The target is a phage head-tail adaptor from Alphaproteobacteria, or possibly one domain of it. Its binding site spans strands, loops and a little helix, and is rich in arginine. The binder is an antibody Fv.

Target sequence: MALLDIDAGRLTARLVLERPGAVEDGQGGAATGFVELARVWALVEPRSFAEEEKGPGLVATVTHHVTVRARGDLVAGQRFRKGARVFDILAVRDPDETGRFQLALCREVTG

Starting design: VH: QVQLQESGPGLVKPSQTLSLTCSFSGFSINSIKIEVGWIRQPSGKGLEWLAYIGWEDDSTYNPSLKSRLTISKDTSKNQVSLKITSVTAADTAVYFCARQYDDQLDYWGQGTLVTVSS VL: DIQMTQSTSSLSASVGDRVTITCRASQRISINLAWYQQKPGKAVKLLIYYASDLASGVPSRFSGSGSGTDYTLTISSLQQEDFATYFCQQIITSPLTFGQGTKLEIK

Modelled complex:
């Protein structure tokens, strides 16, 4: 509900959007990994709590909300990257029902 | 008032490195959502983006040209530079620098012609 | 790479005409499209961003529309200063590719 006041001027983080794909492994072959799809301006908001400790639910693993301008190719299974930080995209929705933005529910992973 | 101006060598011999400088005023490259980029246009042809650089990001390059391009900035001089190595006649073009804000090129320089010729 | 196609390379029109220039993307770009105006010896000018948003200082006779893969730039009443080359650009996926341009010439 708090996303009804989305302002594109708040999209101030520059992230790399990546999709699964083959990457060169440096040994003449290809490995499964991630390839760059786009660079996007985003609003990255940490969640206050990881409150759902039981059940296998996606909500229990969400650490960040990432808001971007709408794009037709943003789906779960992709990830955002900022330097060494990686945010797996778990779900995508329209945060204000205007079709102008997309909200990615993300889990930050390390390493 | 936002202004950008390109400077370059005019004429470069094949196999040499082409160096271009964008001098700008009316904004800082360290401002939020501001990037400066390079675009070129061969005579009678379309526009080709080359690279851009901002305060937070590593440089972003056109993948087809990445191995020959280096973009850099000097924030204290309000300048962005582009180098293109191992030039050929195919690199003959008008080169533009432009401010990129929120992924659009909202202010452009007037362009500088670079000819690659023996 | 997303290819941007402007099917008309040259278009002739008279002052006062309504002109429409088209641009097609090789895949959906979800209104992530800009339009630019280029005149010889002049800085390129941003006209339209996000398919339909008018850039600052651009006359209201310019408008943009479209969605998915198909986009148009419209000039509602052509003025003498509007004779130029017009480029679209997709801004969704690197490399940020341009259409090849549509040159608008005086009839």
């Amino acid at each position: 509900m708090a996303l009804l006041d989305i302002d594109a001027g708040r999209l101030t983080a520059r992230l790399v959007l990546e999709r699964p794909g083959a990457v060169e492994d440096g040994q003449g072959g290809a490995a499964t990994g991630f390839v760059e799809l786009a660079r996007v301006w985003a609003l990255v908001e940490p969640r206050s709590f990881a409150e759902e400790e039981k059940g296998p639910g996606l909500v229990a693993t969400v650490t960040h909300h990432v808001t971007v301008r709408a794009r037709g190719d943003l789906v779960a299974g992709q990830r955002f990257r900022k330097g060494a930080r990686v945010f797996d995209i778990l779900a995508v929705r329209d945060p204000d029902e205007t079709g102008r933005f997309q909200l990615a529910l993300c889990r930050e992973v390390t390493g | 008032q936002v202004q950008l101006q390109e400077s370059g060598p005019g004429l470069v011999k094949p196999s040499q490195t082409l160096s271009l400088t964008c001098s700008f005023s009316g904004f800082s490259i360290n401002s939020i959502k501001i990037e400066v980029g390079w675009i070129r246009q061969p005579s009678g042809k379309g526009l080709e983006w080359l690279a851009y650089i901002g305060w937070e990001d590593d440089s972003t390059y056109n993948p087809s040209l990445k191995s020959r391009l280096t973009i850099s900035k000097d924030t204290s001089k309000n300048q962005v530079s582009l180098k293109i190595t191992s030039v050929t006649a195919a690199d003959t073009a008008v080169y533009f620098c432009a401010r990129q804000y929120d992924d659009q090129l909202d202010y452009w320089g007037q362009g500088t012609l670079v000819t690659v010729s023996s | 790479d997303i290819q941007m196609t402007q099917s008309t390379s040259s278009l002739s029109a008279s002052v006062g005409d309504r002109v429409t220039i088209t641009c097609r993307a090789s895949q959906r770009i979800s209104i992530n499209l800009a339009w630019y105006q280029q005149k010889p010896g002049k800085a390129v000018k941003l006209l339209i961003y996000y398919a339909s948003d008018l850039a600052s200082g651009v006359p209201s006779r310019f408008s943009g529309s479209g969605s998915g893969t198909d986009y148009t730039l419209t000039i509602s009443s052509l003025q003498q200063e509007d004779f130029a080359t017009y480029f679209c650009q997709q801004i969704i996926t690197s490399p940020l590719t341009f259409g090849q341009g549509t040159k608008l010439e005086i009839k």

Binder residues carry the prefix VH or VL and are numbered sequentially along each chain; unprefixed residues belong to the target. All structures and effects on binding are computed predictions, not measurements. Each design is made from the running best, initially the starting design, and compared with it.

## Design 1: VL N32H

VL N32, in CDR-L1, hydrogen-bonds to the backbone of A70. With histidine in its place, the model predicts improved binding. The hydrogen bond goes, the ring lies against R71, and VH Y52 gains packing with R14. The added packing probably outweighs the lost bond. This becomes the running best.

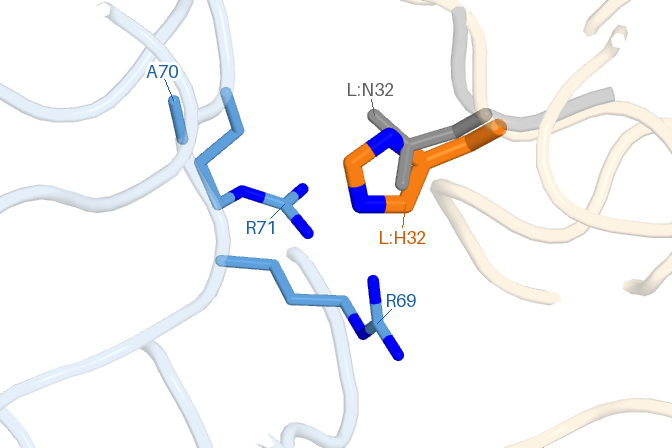
VL N32H beside R69, A70 and R71, with the old side chain gray, the new one orange and target residues blue. Throughout, dashed lines are the polar contacts of just the one model drawn; only those that persist from model to model count as bonds in the text.

## Design 2: VH K33L

VH K33, in CDR-H1, hydrogen-bonds to the backbones of A8 and L11 and rests against L11, T12 and W41. The leucine variant is a weaker predicted binder and is dropped. Leucine retains only the W41 contact, while VH E35 and VH Y52 also lose packing. Its inability to donate side-chain hydrogen bonds is a likely cause.

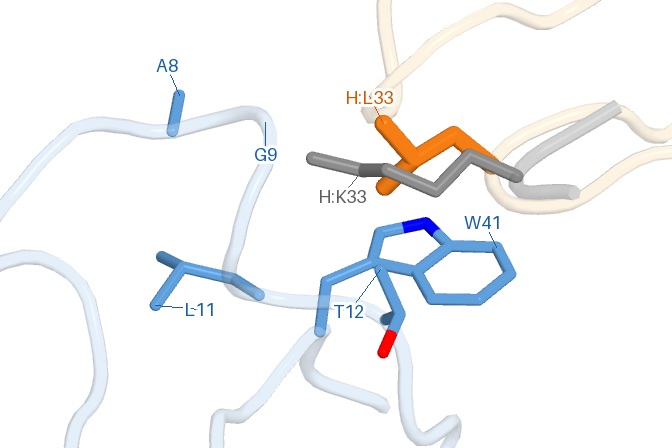
VH K33L with A8, L11, T12 and W41.

## Design 3: VH E56D

VH E56, in CDR-H2, forms a salt bridge with K82. The aspartate variant is expected to bind about as tightly as the running best, which stays. The bridge survives, suggesting that either acid can reach the flexible lysine.

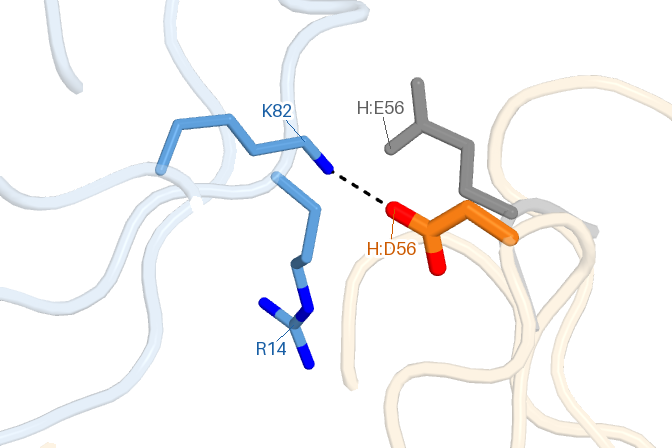
VH E56D with R14 and K82.

## Design 4: VH D102W, VH D103N, VL H32I, VL T93F

In CDR-H3, VH D102 and VH D103 form salt bridges with R69 and R14, respectively. VL H32 contacts R71, and VL T93, in CDR-L3, contacts L37. The model says these replacements greatly weaken the interface, and they are discarded. It cannot place the binder reliably, so the new contacts are unknown. Removing acids that face arginines is a plausible cause, but no replacement is isolated.

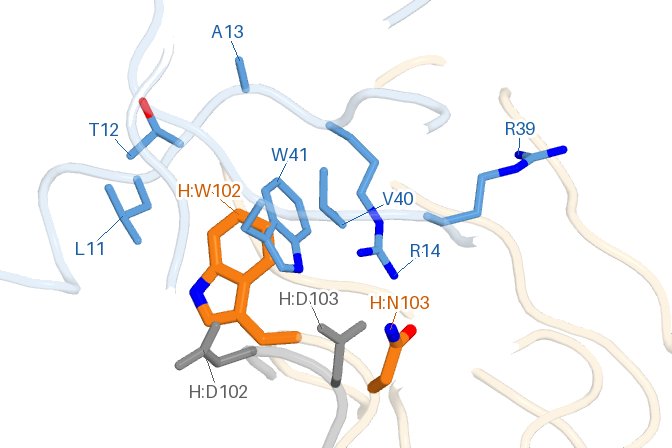
VH D102W and VH D103N, overlaid on the earlier pose, near R14, R39 and W41.

## Design 5: VL T93A

VL T93 lies against L37. With alanine there, computed binding is essentially unaltered, and the running best stays. Alanine only grazes L37 and A38, so the threonine's packing seems to contribute little.

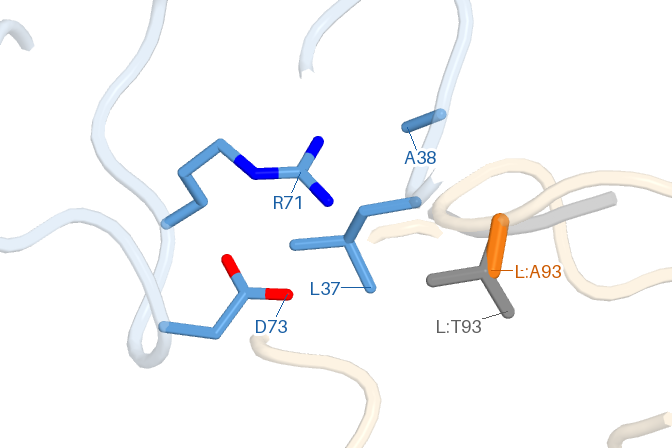
VL T93A with L37, A38, R71 and D73.

## Design 6: VH K33N, VH S59L

VH K33 bonds to the A8 and L11 backbones, while VH S59, in CDR-H2, brushes R39. This variant is a weaker predicted binder and is set aside. Asparagine keeps the L11 bond and packing with T12 and W41, but misses A8. VH L59 makes a backbone hydrogen bond to R39, and R14 gains a salt bridge with VH D58 while losing packing with VH Y52. The shorter reach of asparagine may explain the decline, though the leucine could contribute.

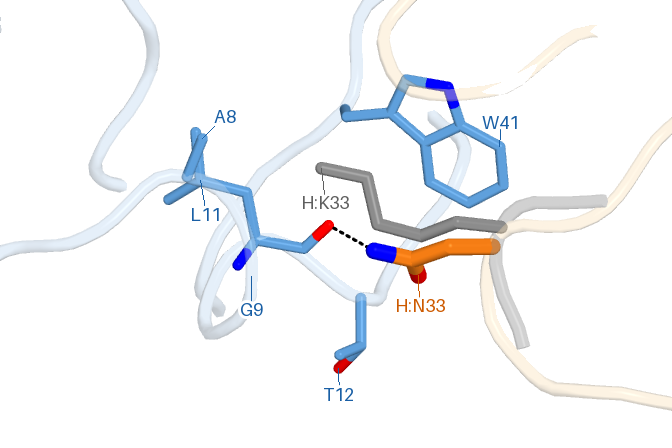
VH K33N with A8, L11, T12 and W41.

## Design 7: VH W55I, VH D102M, VH D103I, VL Y50E

VH W55, in CDR-H2, skims T12 and W41; the CDR-H3 aspartates pair with R69 and R14; and VL Y50, in CDR-L2, lies against R69. The variant is predicted to bind far less tightly and is discarded.

VH I55 finds no lasting contact, VH M102 meets L11 and W41, and VH I103 meets W41. VL E50 forms salt bridges with R69 and R100, and VH K33 trades its L11 bond for one to G9. The new contacts apparently cannot make up for the lost ones, although no single replacement can be blamed.

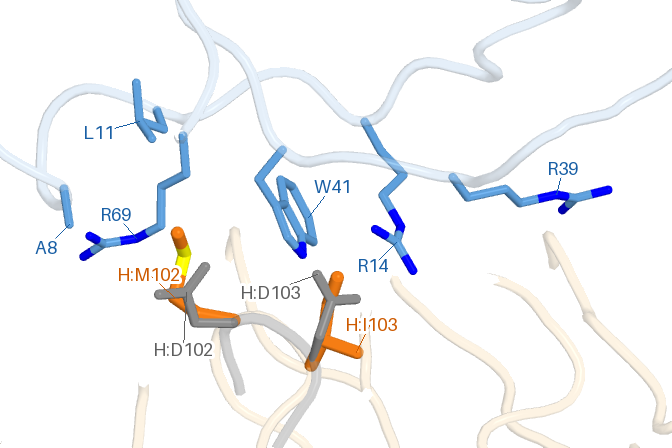
VH D103I and VH D102M with L11, R14, W41 and R69.

## Design 8: VH Y52F

VH Y52, in CDR-H2, hydrogen-bonds to R14 and rests against it. The model says phenylalanine leaves binding about the same, so the running best stays. The new ring has no persistent target contact. The tyrosine may be dispensable because VH E35 and VH D103 already engage R14.

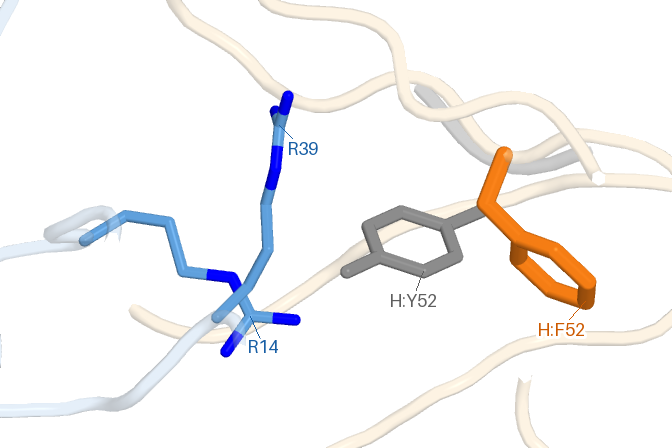
VH Y52F with R14 and R39.

## Design 9: VH E56M, VH T60Q, VH D103Y, VL S94K

VH E56 pairs with K82 and VH D103 with R14. VH T60, in CDR-H2, hydrogen-bonds to R39, and VL S94, in CDR-L3, lightly contacts E36 and L37. Computed binding is severely impaired, and the design is dropped. Its placement is too uncertain to assign contacts. Removing acids and adding a lysine probably suits this positively charged site poorly.

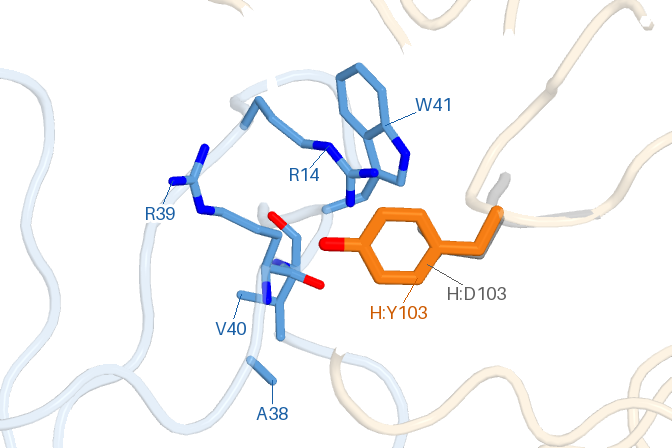
VH D103Y, overlaid on the earlier pose, near R14, R39 and W41.

## Design 10: VH E35W, VL I92M

VH E35, in CDR-H1, forms a salt bridge with R14 and touches W41. VL I92, in CDR-L3, holds R71 by packing and a backbone hydrogen bond. The variant is a much weaker predicted binder and is not kept. Tryptophan lies against R14 and W41 but offers no countercharge, and VH K33 and VH Y52 lose some packing. Methionine keeps the R71 contacts and adds D73. The lost salt bridge is the likelier cause, though neither replacement is tested alone.

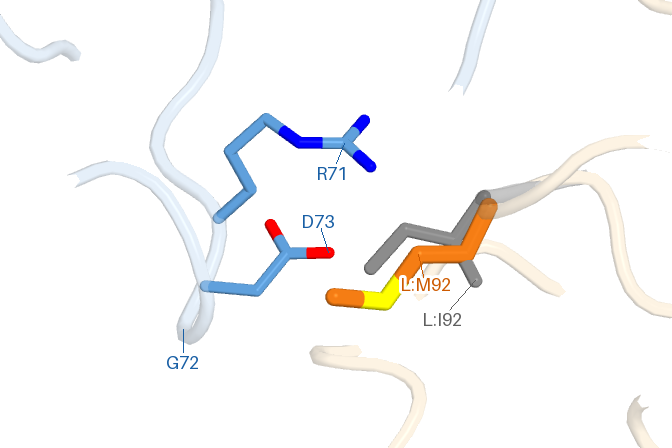
VL I92M with R71, G72 and D73.

## Design 11: VH K33R

VH K33 reaches the backbones of A8 and L11. The arginine variant is expected to bind about as tightly as the running best, which retains lysine. Arginine preserves those hydrogen bonds and lies along G9, T12 and W41. A long, positively charged donor appears to be what this position needs.

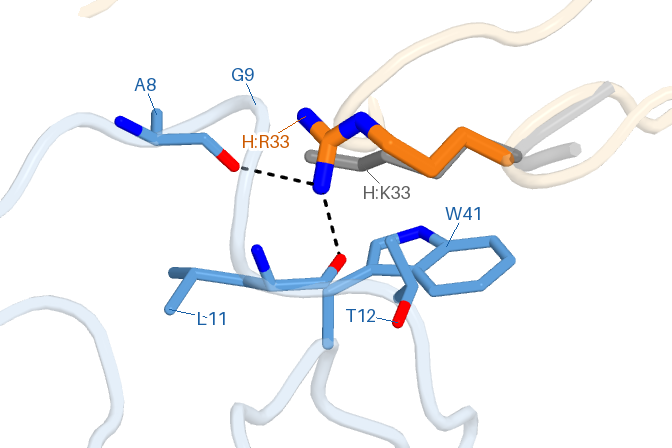
VH K33R with A8, G9, L11, T12 and W41.

## Design 12: VL I92F, VL S94E

VL I92 holds R71, while VL S94 only brushes E36 and L37. The model says the replacements strengthen the interface, and both enter the running best. Phenylalanine keeps the R71 contacts and extends to D73. Glutamate rests against R39 and hydrogen-bonds to its backbone, although it approaches the like-charged E36. The broader contact presumably outweighs that repulsion, but the credit cannot be divided.

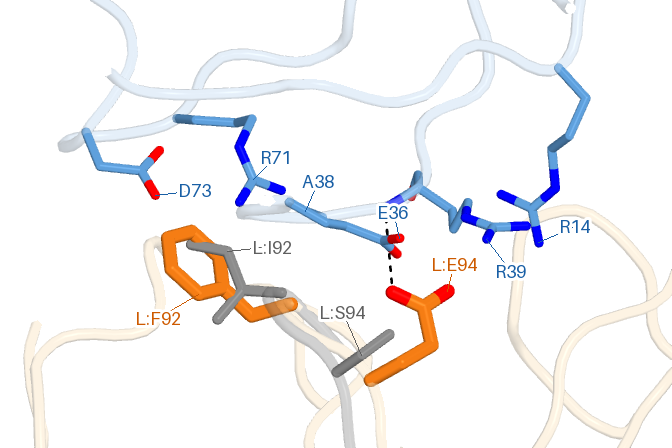
VL I92F and VL S94E with E36, R39, R71 and D73.

## Design 13: VH S59T

VH S59 makes only glancing contact with R39. With threonine, predicted binding is about unchanged, and serine stays. The contact remains marginal, so the extra methyl group seems to add nothing useful.

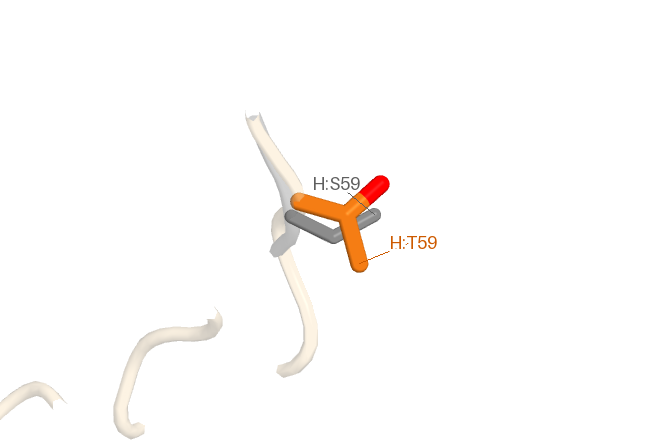
VH S59T, with no target residue near enough to draw.

## Design 14: VH K33L, VH E56D

VH K33 still bonds to the A8 and L11 backbones, and VH E56 pairs with K82. The variant is a weaker predicted binder and is dropped. Leucine touches only W41, while aspartate keeps the salt bridge. Designs 2 and 3, which test these replacements separately, point to the loss of lysine as the cause.

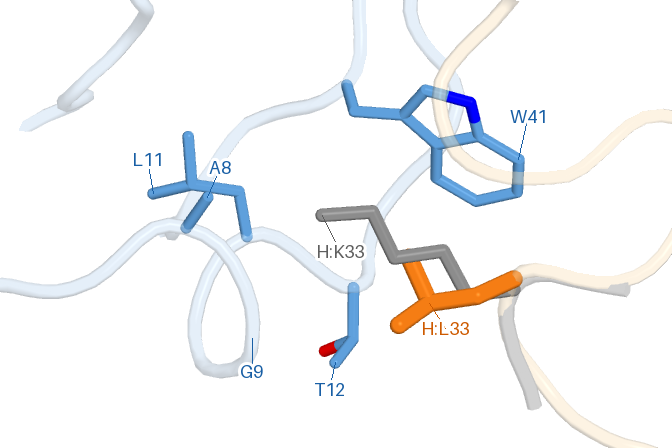
VH K33L with A8, L11, T12 and W41.

## Design 15: VH W55R, VH D103S, VL T93A, VL L96Y

VH W55 and the CDR-L3 residue VL L96 have no lasting target contact in the running best. VH D103 pairs with R14, and VL T93 grazes L37, A38 and R71. The variant is predicted to bind more tightly and becomes the running best.

VH S103 and VL Y96 both hydrogen-bond to R14, which loses its packing with VH Y52. VH R55 merely brushes T12, as VL A93 does L37 and A38. The new hydrogen bonds may compensate for the lost salt bridge, but the gain cannot be assigned to any one replacement.

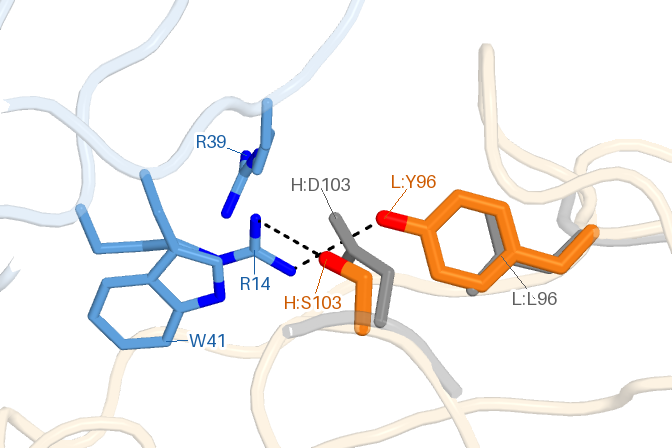
VH D103S and VL L96Y with R14, R39 and W41.

## What the predictions favor

Design 15 is the overall best, with a confidently modelled interface and far better predicted binding than the start. It carries VH W55R, VH D103S, VL N32H, VL I92F, VL T93A, VL S94E and VL L96Y.

Final design: VH: QVQLQESGPGLVKPSQTLSLTCSFSGFSINSIKIEVGWIRQPSGKGLEWLAYIGREDDSTYNPSLKSRLTISKDTSKNQVSLKITSVTAADTAVYFCARQYDSQLDYWGQGTLVTVSS VL: DIQMTQSTSSLSASVGDRVTITCRASQRISIHLAWYQQKPGKAVKLLIYYASDLASGVPSRFSGSGSGTDYTLTISSLQQEDFATYFCQQIFAEPYTFGQGTKLEIK

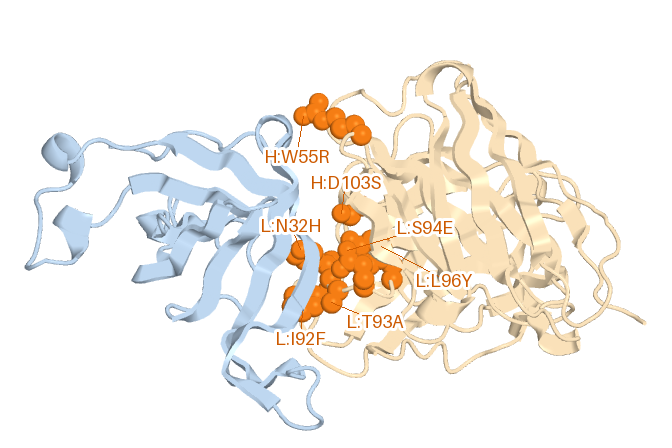
The final complex, with the target pale blue, the binder pale orange and side chains that differ from the start as orange spheres.

The predictions favor acids facing the target's basic residues: VH E35 at R14, VH D102 at R69, VL D53 at R100, and either acid at VH 56 for K82. They also favor lysine or arginine at VH 33, reaching the A8 and L11 backbones. VH 103 need not be acidic, at least when serine there and VL Y96 both hydrogen-bond to R14. Histidine is preferred to asparagine at VL 32, although its R71 contact is not evident in the final complex. VL F92 and VL E94 are favored together, covering R71, D73 and R39.

VH 52, VH 59 and VL 93 tolerate modest changes. The replacements to avoid are shorter, neutral side chains at VH 33 and, judging from combined replacements only, bulky hydrophobic residues in place of the acids that face R14 and R69.